# Substitutions in a minibinder against Vibrio YdaF

An extended strand poses a double chemical problem: its backbone needs hydrogen-bond partners, while its side chains need greasy or polar neighbours to match. The N-terminal strand of YdaF, a putative ribosomal N-acetyltransferase from Vibrio, is such a site. All structures and outcomes here are model predictions, untested by experiment.

Target sequence: MIDFELTESSLLMNEVLALVPVRRSDAPVIQKLANDPLIASTSLSIQYPLPAGWAKEWIEHLDQDRQSGHGITFTIQRRHDHQVMGVVSLLDINYRFENAELAYWLGKPFRGNGYATQATRLAVNYGFSRLALHRIYAFFLTHNLNSEKVLQRLGMRYEGELRQHIKKDGVFMNSGIYGVLADEFS

Starting binder, 69 residues: ERNFFIAIFVDDGRGPRFFKLHLRVKGPDEADRPRFRALYDRLRANGIRLRMLPREVQRLLRRFLSDVD

Predicted structure:
């Protein structure tokens, strides 16, 4: 038995942005944007300076996660000029417990324009509406106040601090966690 | 039963278009071939190429349809 429904949707876009599944052809622009000390300081997996070839290998891992259903990563693209501005992901997708981690970053030229809030809202709505998730959560390093503001604007609730949860460049750091439930999100 | 929830991005000469595909599959056999053909025809009519789908869905279509890309 096979049955299907195909509908045209604006779920992965608004008037300003589109979320486009990451492609191998995105490697050069991702390599350029991710090579940024601020991204490295607020990320678990990104270092500065960024090793040559990092984005190509990273996209291969993201494609494996997508195919296994454990994660999906989108480029954040500005609709009027098709500029790739950053990425947003649902990671560690657990279909048994119906939850996933939200993660994102923007390249330096694109910060401070509300793009992170718009992109993460689209991704969270996709997670609840299409993946039928119950809960989406996000971690942040507690010194990263800009990331926390994005999570607050999404209506996520602060759930606590994980003391010395992260070891980065030999330094233990605290991590905060926010979460939102499907019936809380609008 | 297997459920696939697929977001599909098409960027043709008329600007970006997004589609949602919900595909339900349970023990497919040769009696399902016309339904696989209908799915393929709907995808093609909307500019959605087979390679835009997850590989497992590509394999399902290729299993029942011999003339697809």
């Amino acid at each position: 038995m096979i049955d299907f429904e195909l509908t045209e949707s604006s779920l992965l876009m608004n008037e300003v942005l589109a979320l486009v599944p990451v492609r191998r052809s995105d490697a050069p622009v991702i390599q350029k944007l991710a090579n940024d000390p601020l991204i490295a300081s607020t990320s678990l997996s990104i270092q500065y300076p960024l090793p040559a070839g990092w984005a190509k290998e990273w996209i291969e891992h993201l494609d494996q996660d997508r195919q296994s259903g454990h994660g999906i990563t989108f480029t954040i693209q500005r609709r009027h000029d098709h500029q790739v501005m950053g990425v947003v992901s649902l990671l560690d997708i657990n279909y048994r417990f119906e939850n996933a981690e939200l993660a994102y970053w923007l390249g330096k030229p694109f910060r401070g324009n509300g793009y992170a809030t718009q992109a993460t809202r689209l991704a969270v709505n996709y997670g609840f509406s299409r993946l039928a998730l119950h809960r989406i959560y996000a971690f942040f390093l507690t010194h990263n106040l800009n990331s926390e503001k994005v999570l607050q604007r999404l209506g996520m609730r602060y759930e606590g601090e994980l003391r010395q949860h992260i070891k980065k460049d030999g330094v233990f750091m605290n991590s905060g966690i926010y979460g939102v439930l499907a019936d809380e999100f609008s | 039963e297997r459920n696939f929830f697929i977001a599909i991005f098409v960027d043709d000469g008329r600007g970006p278009r997004f589609f949602k595909l919900h595909l339900r599959v349970k023990g497919p056999d040769e009696a399902d071939r016309p339904r696989f053909r209908a799915l393929y025809d709907r995808l093609r009519a909307n500019g959605i190429r087979l390679r835009m789908l997850p590989r497992e869905v590509q394999r399902l279509l290729r299993r029942f349809l011999s003339d697809v890309d």

The binder's second strand pairs with target M1, D3, E5, T7 and S9 through backbone hydrogen bonds. That strand and the first helix together cover target I2, F4 and L6. Each trial is compared with the parent, the best design so far. Residues are the binder's unless marked as the target's.

## Trial 1: A to P at position 7

The A to P variant at position 7 is predicted to bind about as tightly as the parent. In the first strand, alanine only grazes target Y126, and proline adds an equally faint touch on target I72, apparently too little to matter. The parent stays.

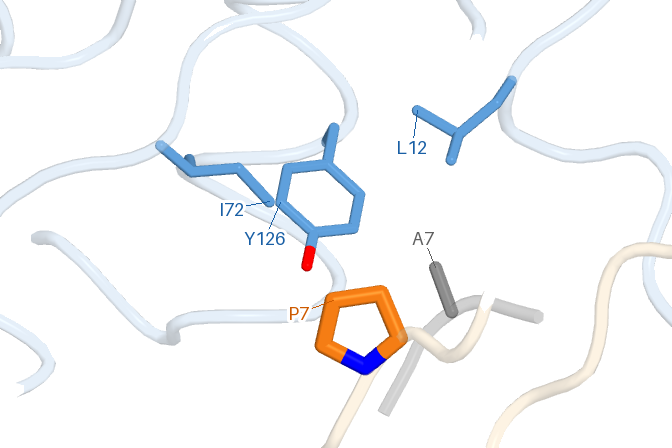
A to P at position 7 near target L12, I72 and Y126, with the old side chain gray, the new one orange and target residues blue. Each close-up shows one of several predicted models, with close polar atoms joined by dashes; only those that persist from model to model count as bonds in the text.

## Trial 2: F to V at position 19, K to R at position 20

F to V at position 19 with K to R at position 20 appears detrimental to predicted binding. In the parent's second strand, F19 lies against target L6 and E8, while K20 pairs with target T7 and leans on target R130. The variant cannot be placed reliably. Valine may cover too little, though neither substitution is isolated. Both are dropped.

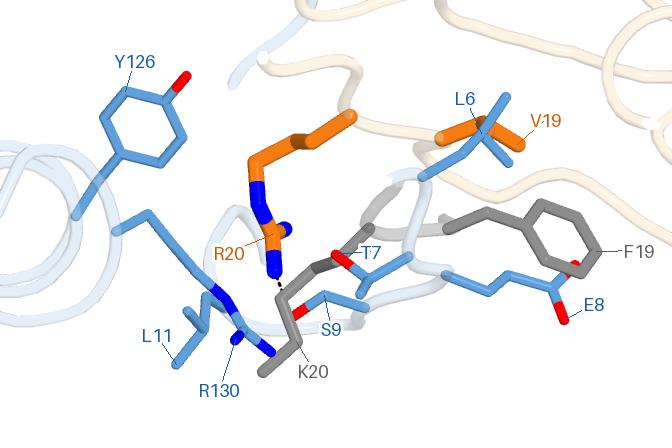
F to V at position 19 and K to R at position 20, with target L6, T7, E8, S9, L11, Y126 and R130.

## Trial 3: D to N at position 11, K to R at position 20

For D to N at position 11 with K to R at position 20, computed affinity shows no departure from the parent. Loop position 11 makes no lasting target contact in either form. The pose shifts, and R20 keeps the backbone bond to target T7 while resting against target S9. This tolerance points to valine as the likelier problem in trial 2. The parent stays.

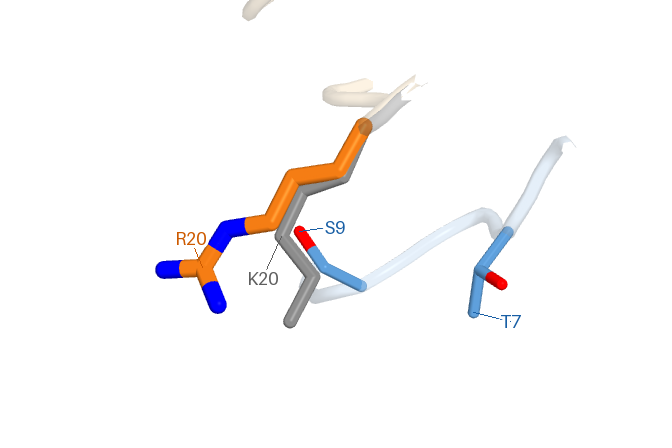
K to R at position 20 near target T7 and S9, with the old binder laid onto the new pose.

## Trial 4: F to Y at position 36, L to A at position 39

The variant with F to Y at position 36 and L to A at position 39 is predicted to bind less tightly than the parent. From the first helix, F36 covers target I2 and L39 covers target F4. The variant's position is uncertain, but an added hydroxyl or a shortened side chain could each spoil this greasy patch. Neither is kept.

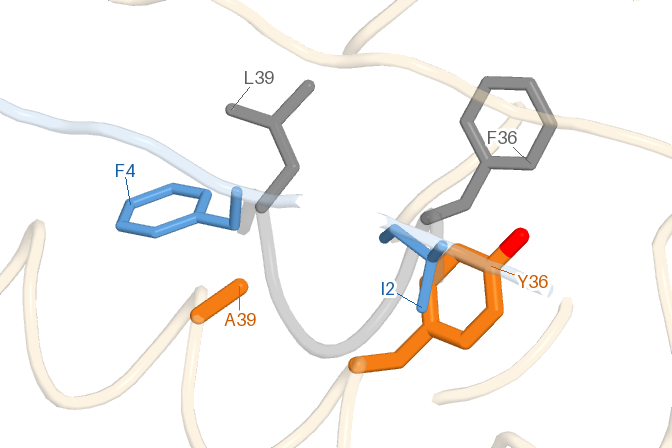
F to Y at position 36 and L to A at position 39, with target I2 and F4.

## Trial 5: V to S at position 25, F to L at position 36

V to S at position 25 with F to L at position 36 appears strongly detrimental to predicted binding. V25, in the second strand, only brushes target M1, while F36 meets target I2. No dependable pose emerges. Both substitutions remove nonpolar bulk, which may loosen the interface or the binder's own fold. The parent stays.

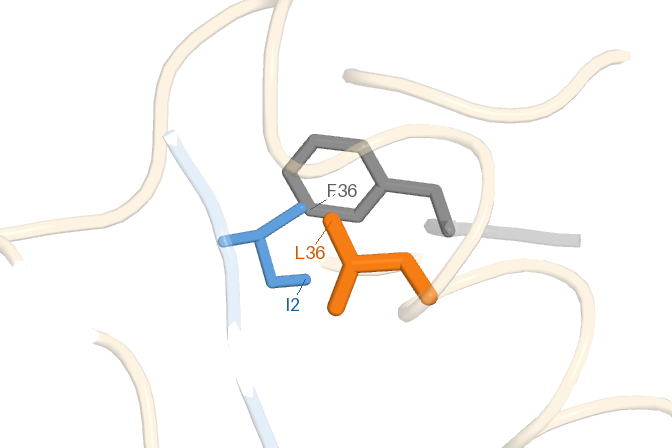
F to L at position 36 near target I2, with the variant laid onto the earlier pose.

## Trial 6: F to A at position 9, A to E at position 38

With F to A at position 9 and A to E at position 38, computed affinity improves over the parent. First-strand position 9 gives up its contact with target V20, and helical E38 touches target F4 as alanine did. R35 gains a salt bridge to target D3 and contact with target F4, while R42 stops leaning on target L6. The helix may sit better, but neither substitution can take sole credit. This variant becomes the parent.

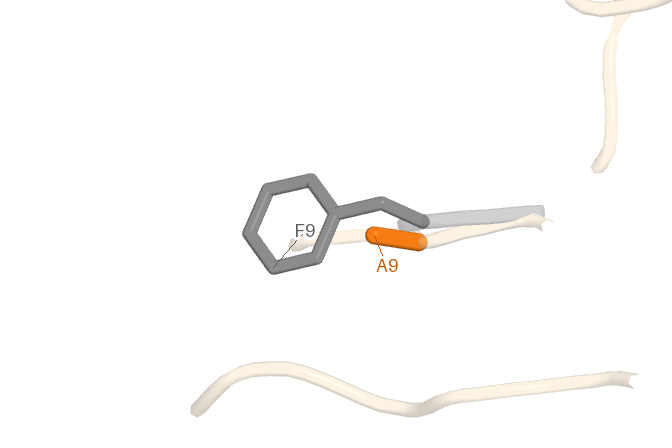
F to A at position 9, with the old binder laid onto the new pose and no target residue close enough to draw.

## Trial 7: R to S at position 24

The R to S variant at position 24 is expected to bind about as tightly as the parent. Both residues pair with target D3 through the backbone, which plausibly makes the long, charged side chain dispensable. The parent stays.

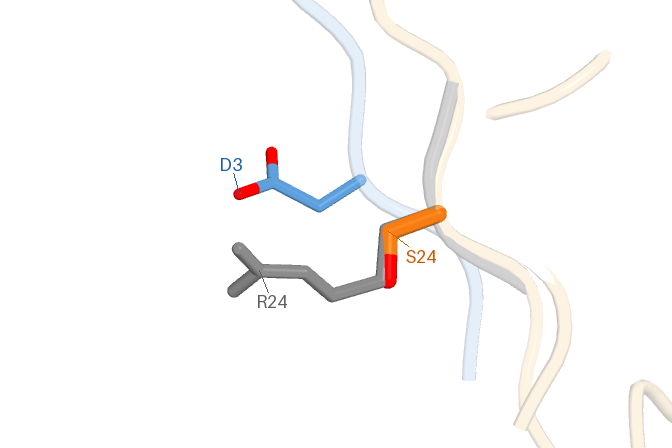
R to S at position 24 near target D3, with the old binder laid onto the new pose.

## Trial 8: F to W at position 19, L to Q at position 39

F to W at position 19 with L to Q at position 39 appears strongly detrimental to predicted binding. The parent's contacts, F19 with target L6 and E8 and L39 with target F4, cannot be followed in the uncertain pose. Tryptophan may crowd the strand, or glutamine may bury a polar amide. Both are dropped.

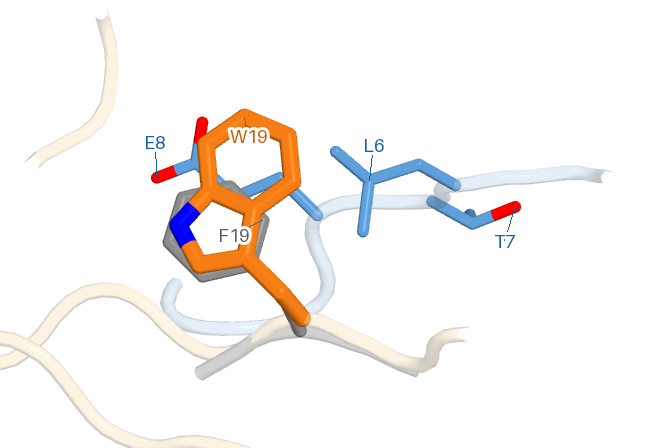
F to W at position 19 near target L6, T7 and E8, with the variant laid onto the earlier pose.

## Trial 9: K to S at position 26

For K to S at position 26, computed affinity stays level with the parent. Serine preserves the backbone bond to target M1, so this end of the strand seems to need little from its side chain. The parent stays.

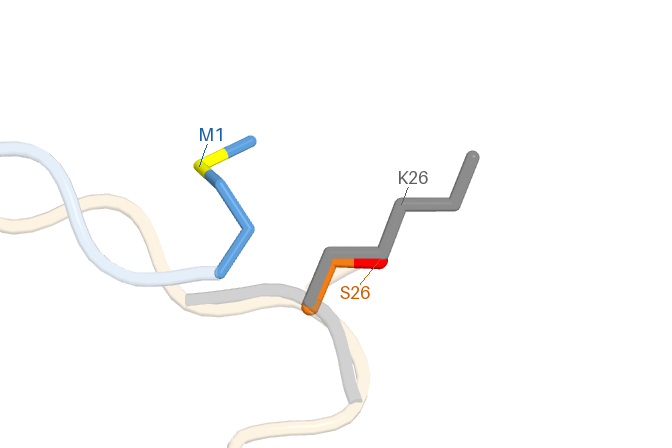
K to S at position 26 near target M1, with the old binder laid onto the new pose.

## Trial 10: L to K at position 43

The L to K variant at position 43 is predicted to bind far less tightly than the parent. L43, in the first helix, rests on target L6, and the lysine variant finds no reliable placement. Burying a charge in a leucine-to-leucine contact is probably costly. Leucine stays.

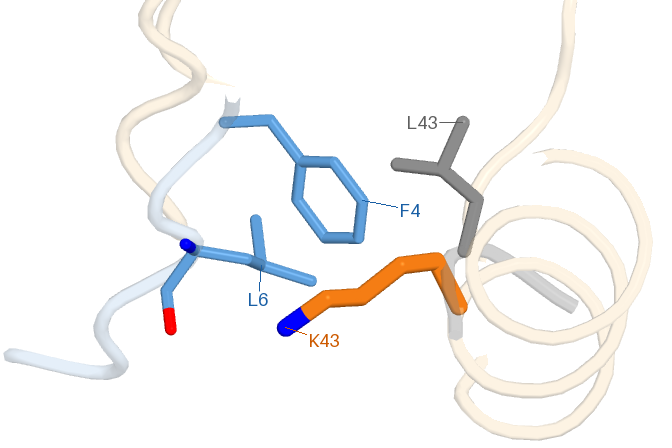
L to K at position 43 near target F4 and L6, with the variant laid onto the earlier pose.

## Trial 11: F to S at position 18

F to S at position 18 appears inconsequential for predicted binding. Serine loses the ring's contact with target M13 but holds the backbone bond to target S9, and F19 gains contact with target T7. The ring seems optional here. The parent stays.

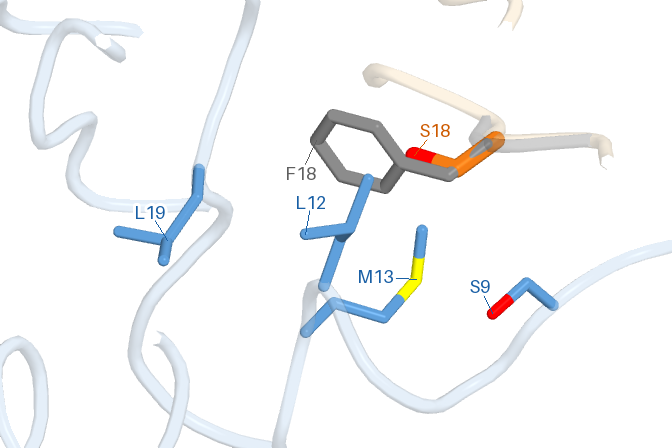
F to S at position 18 near target S9, L12, M13 and L19, with the old binder laid onto the new pose.

## Trial 12: K to M at position 20

With K to M at position 20, computed affinity improves over the parent. Methionine keeps the backbone bond to target T7 and reaches target P21 and I72, nonpolar neighbours that likely suit an uncharged chain. N3 also gains contact with target Y95 and F5 with target R66, while F18 leaves target M13 and R42 loses its bond to target L6. This variant becomes the parent.

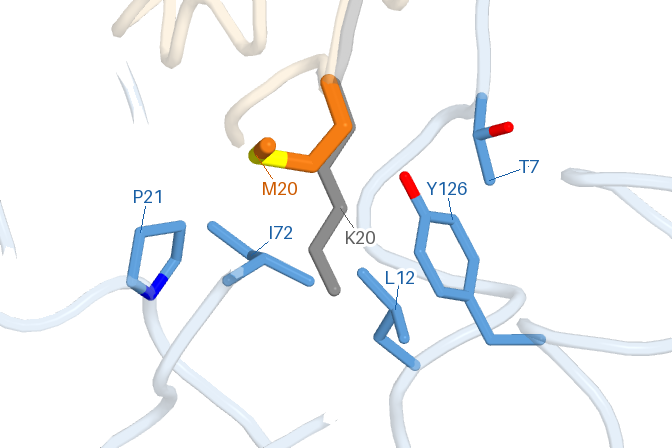
K to M at position 20 near target T7, L12, P21, I72 and Y126, with the old binder laid onto the new pose.

## Trial 13: F to N at position 5, M to H at position 20

The variant with F to N at position 5 and M to H at position 20 is predicted to bind more tightly than the parent. In the first strand, N5 gives up F5's broad contacts, including target R66 and I72, keeps target L131 and hydrogen-bonds to target Y95. H20 trades target P21 and I72 for target Y126 and R130, hydrogen-bonding to the tyrosine. A7 now meets target F74 and Y126, and F18 loses its backbone bond to target S9. New polar pairings may outweigh the losses, though neither substitution is isolated. Both carry forward.

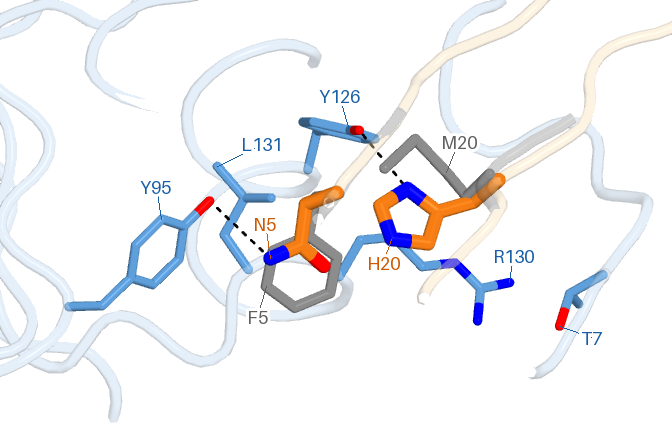
F to N at position 5 and M to H at position 20 near target T7, Y95, Y126, R130 and L131, with the old binder laid onto the new pose.

## Trial 14: D to L at position 32, P to E at position 54

D to L at position 32 with P to E at position 54 appears strongly detrimental to predicted binding. Helical D32 hydrogen-bonds to the backbone of target M1, and loop residue P54 rests against target R66 and Q67. The variant's pose is unresolved. Leucine cannot supply that side-chain bond, and losing proline may loosen the loop. Neither is kept.

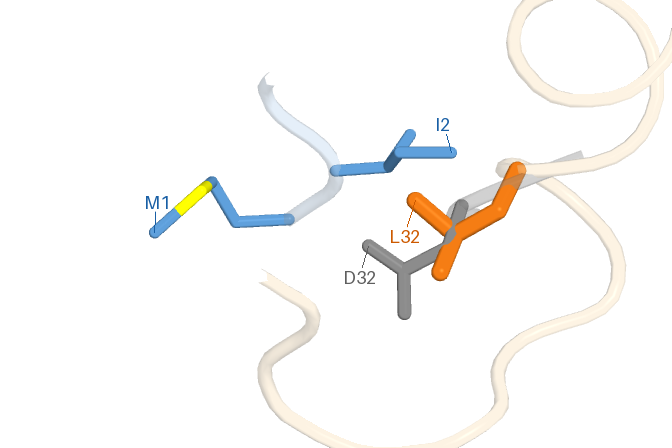
D to L at position 32, with target M1 and I2.

## Trial 15: A to P at position 7

With A to P at position 7, computed affinity improves over the parent. Proline keeps alanine's contacts with target F74 and Y126 and adds target P21 and I72, although N5 loses its bond to target Y95. The same substitution was neutral in trial 1. Intervening changes have apparently brought this position close enough for the ring to fill a nonpolar hollow. This variant becomes the parent.

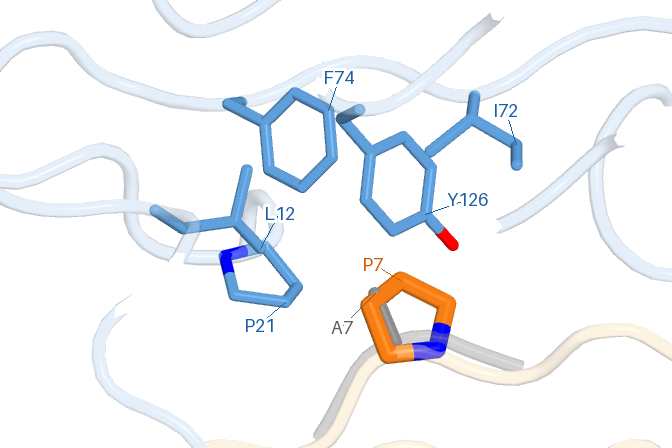
A to P at position 7, with target L12, P21, I72, F74 and Y126.

## Trial 16: A to S at position 31, R to G at position 35

The variant with A to S at position 31 and R to G at position 35 is expected to bind about as tightly as the parent. Helical position 31 has no persistent target contact either way. Glycine forfeits R35's salt bridge to target D3 and only skims target I2 and F4. R42 moves against target F4, perhaps compensating. The parent stays.

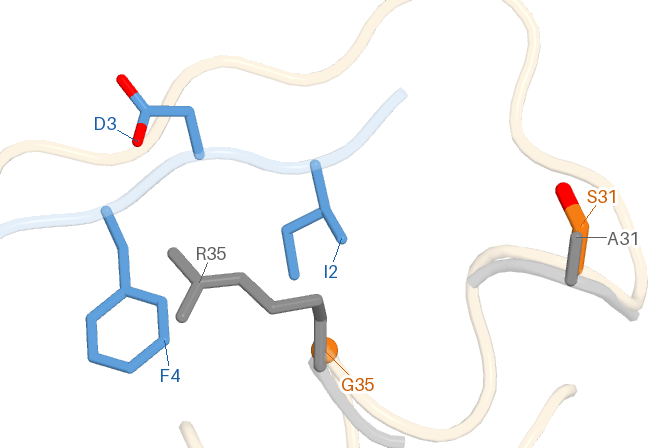
A to S at position 31 and R to G at position 35, with target I2, D3 and F4.

## Trial 17: F to W at position 18, H to Y at position 22

F to W at position 18 with H to Y at position 22 appears strongly detrimental to predicted binding. W18 retains contact with target M13, A18 and V20, adding target L12 and a hydrogen bond to the backbone of target L19. Both positions keep their strand pairing, with target S9 and E5 respectively, while R55 loses a backbone bond to target Q67. These contacts do not explain so large a decline. The parent stays.

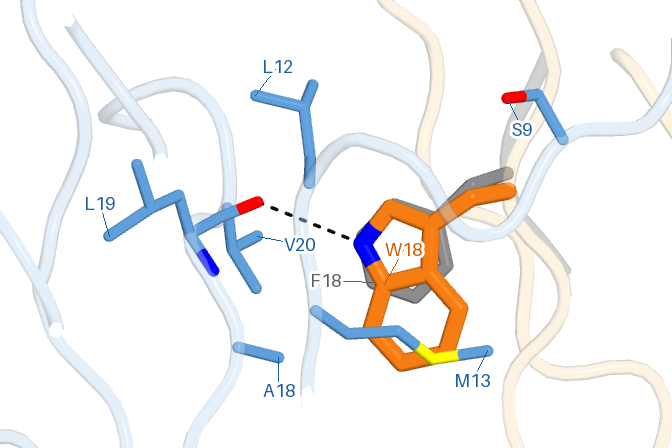
F to W at position 18, with target S9, L12, M13, A18, L19 and V20.

## Trial 18: H to N at position 20

With H to N at position 20, computed affinity falls far below the parent. Asparagine keeps the hydrogen bonds to target T7 and Y126 and the contact with target R130, but no longer lies against the tyrosine. The bond alone seems insufficient, and histidine's larger surface probably matters. Histidine stays.

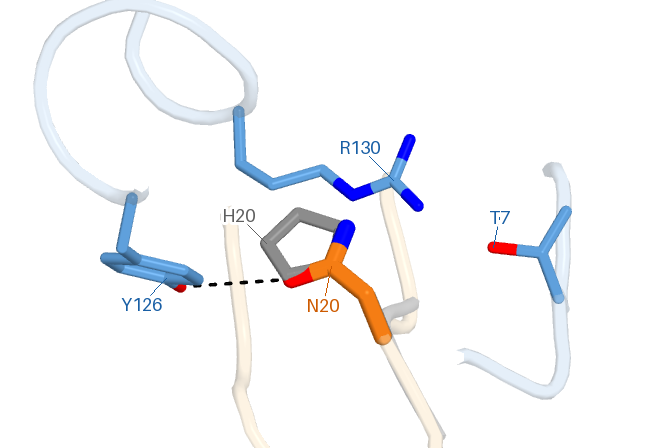
H to N at position 20, with target T7, Y126 and R130.

## What this target wants

The best design comes from trial 15 and carries N5, P7, A9, H20 and E38. Its predicted binding is far better than the start's, with a confidently modelled interface.

Final binder: ERNFNIPIAVDDGRGPRFFHLHLRVKGPDEADRPRFRELYDRLRANGIRLRMLPREVQRLLRRFLSDVD

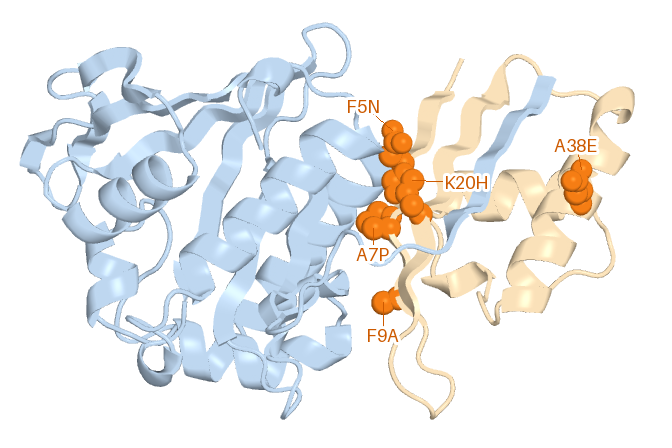
The final complex, with the target pale blue, the binder pale orange and side chains that differ from the start as orange spheres.

The predictions favor a strand that pairs with the target's N-terminus through positions 18, 20, 22, 24 and 26, with serine tolerated at 18, 24 or 26. They favor hydrophobic cover for target I2 (L23, F36), target F4 (L21, L39) and target L6 (F19, L21, L43, I48). Beside that strand, they favor proline at 7 once it can reach target P21, I72, F74 and Y126, and histidine at 20 to both bond with and lie against target Y126. The salt bridge from R35 appears optional.

The clearest things to avoid are lysine at 43 and asparagine at 20. Changes at 19, 22, 25, 32, 36, 39 and 54, and tryptophan at 18, also lower predicted binding, but come only in pairs, so their individual costs remain uncertain.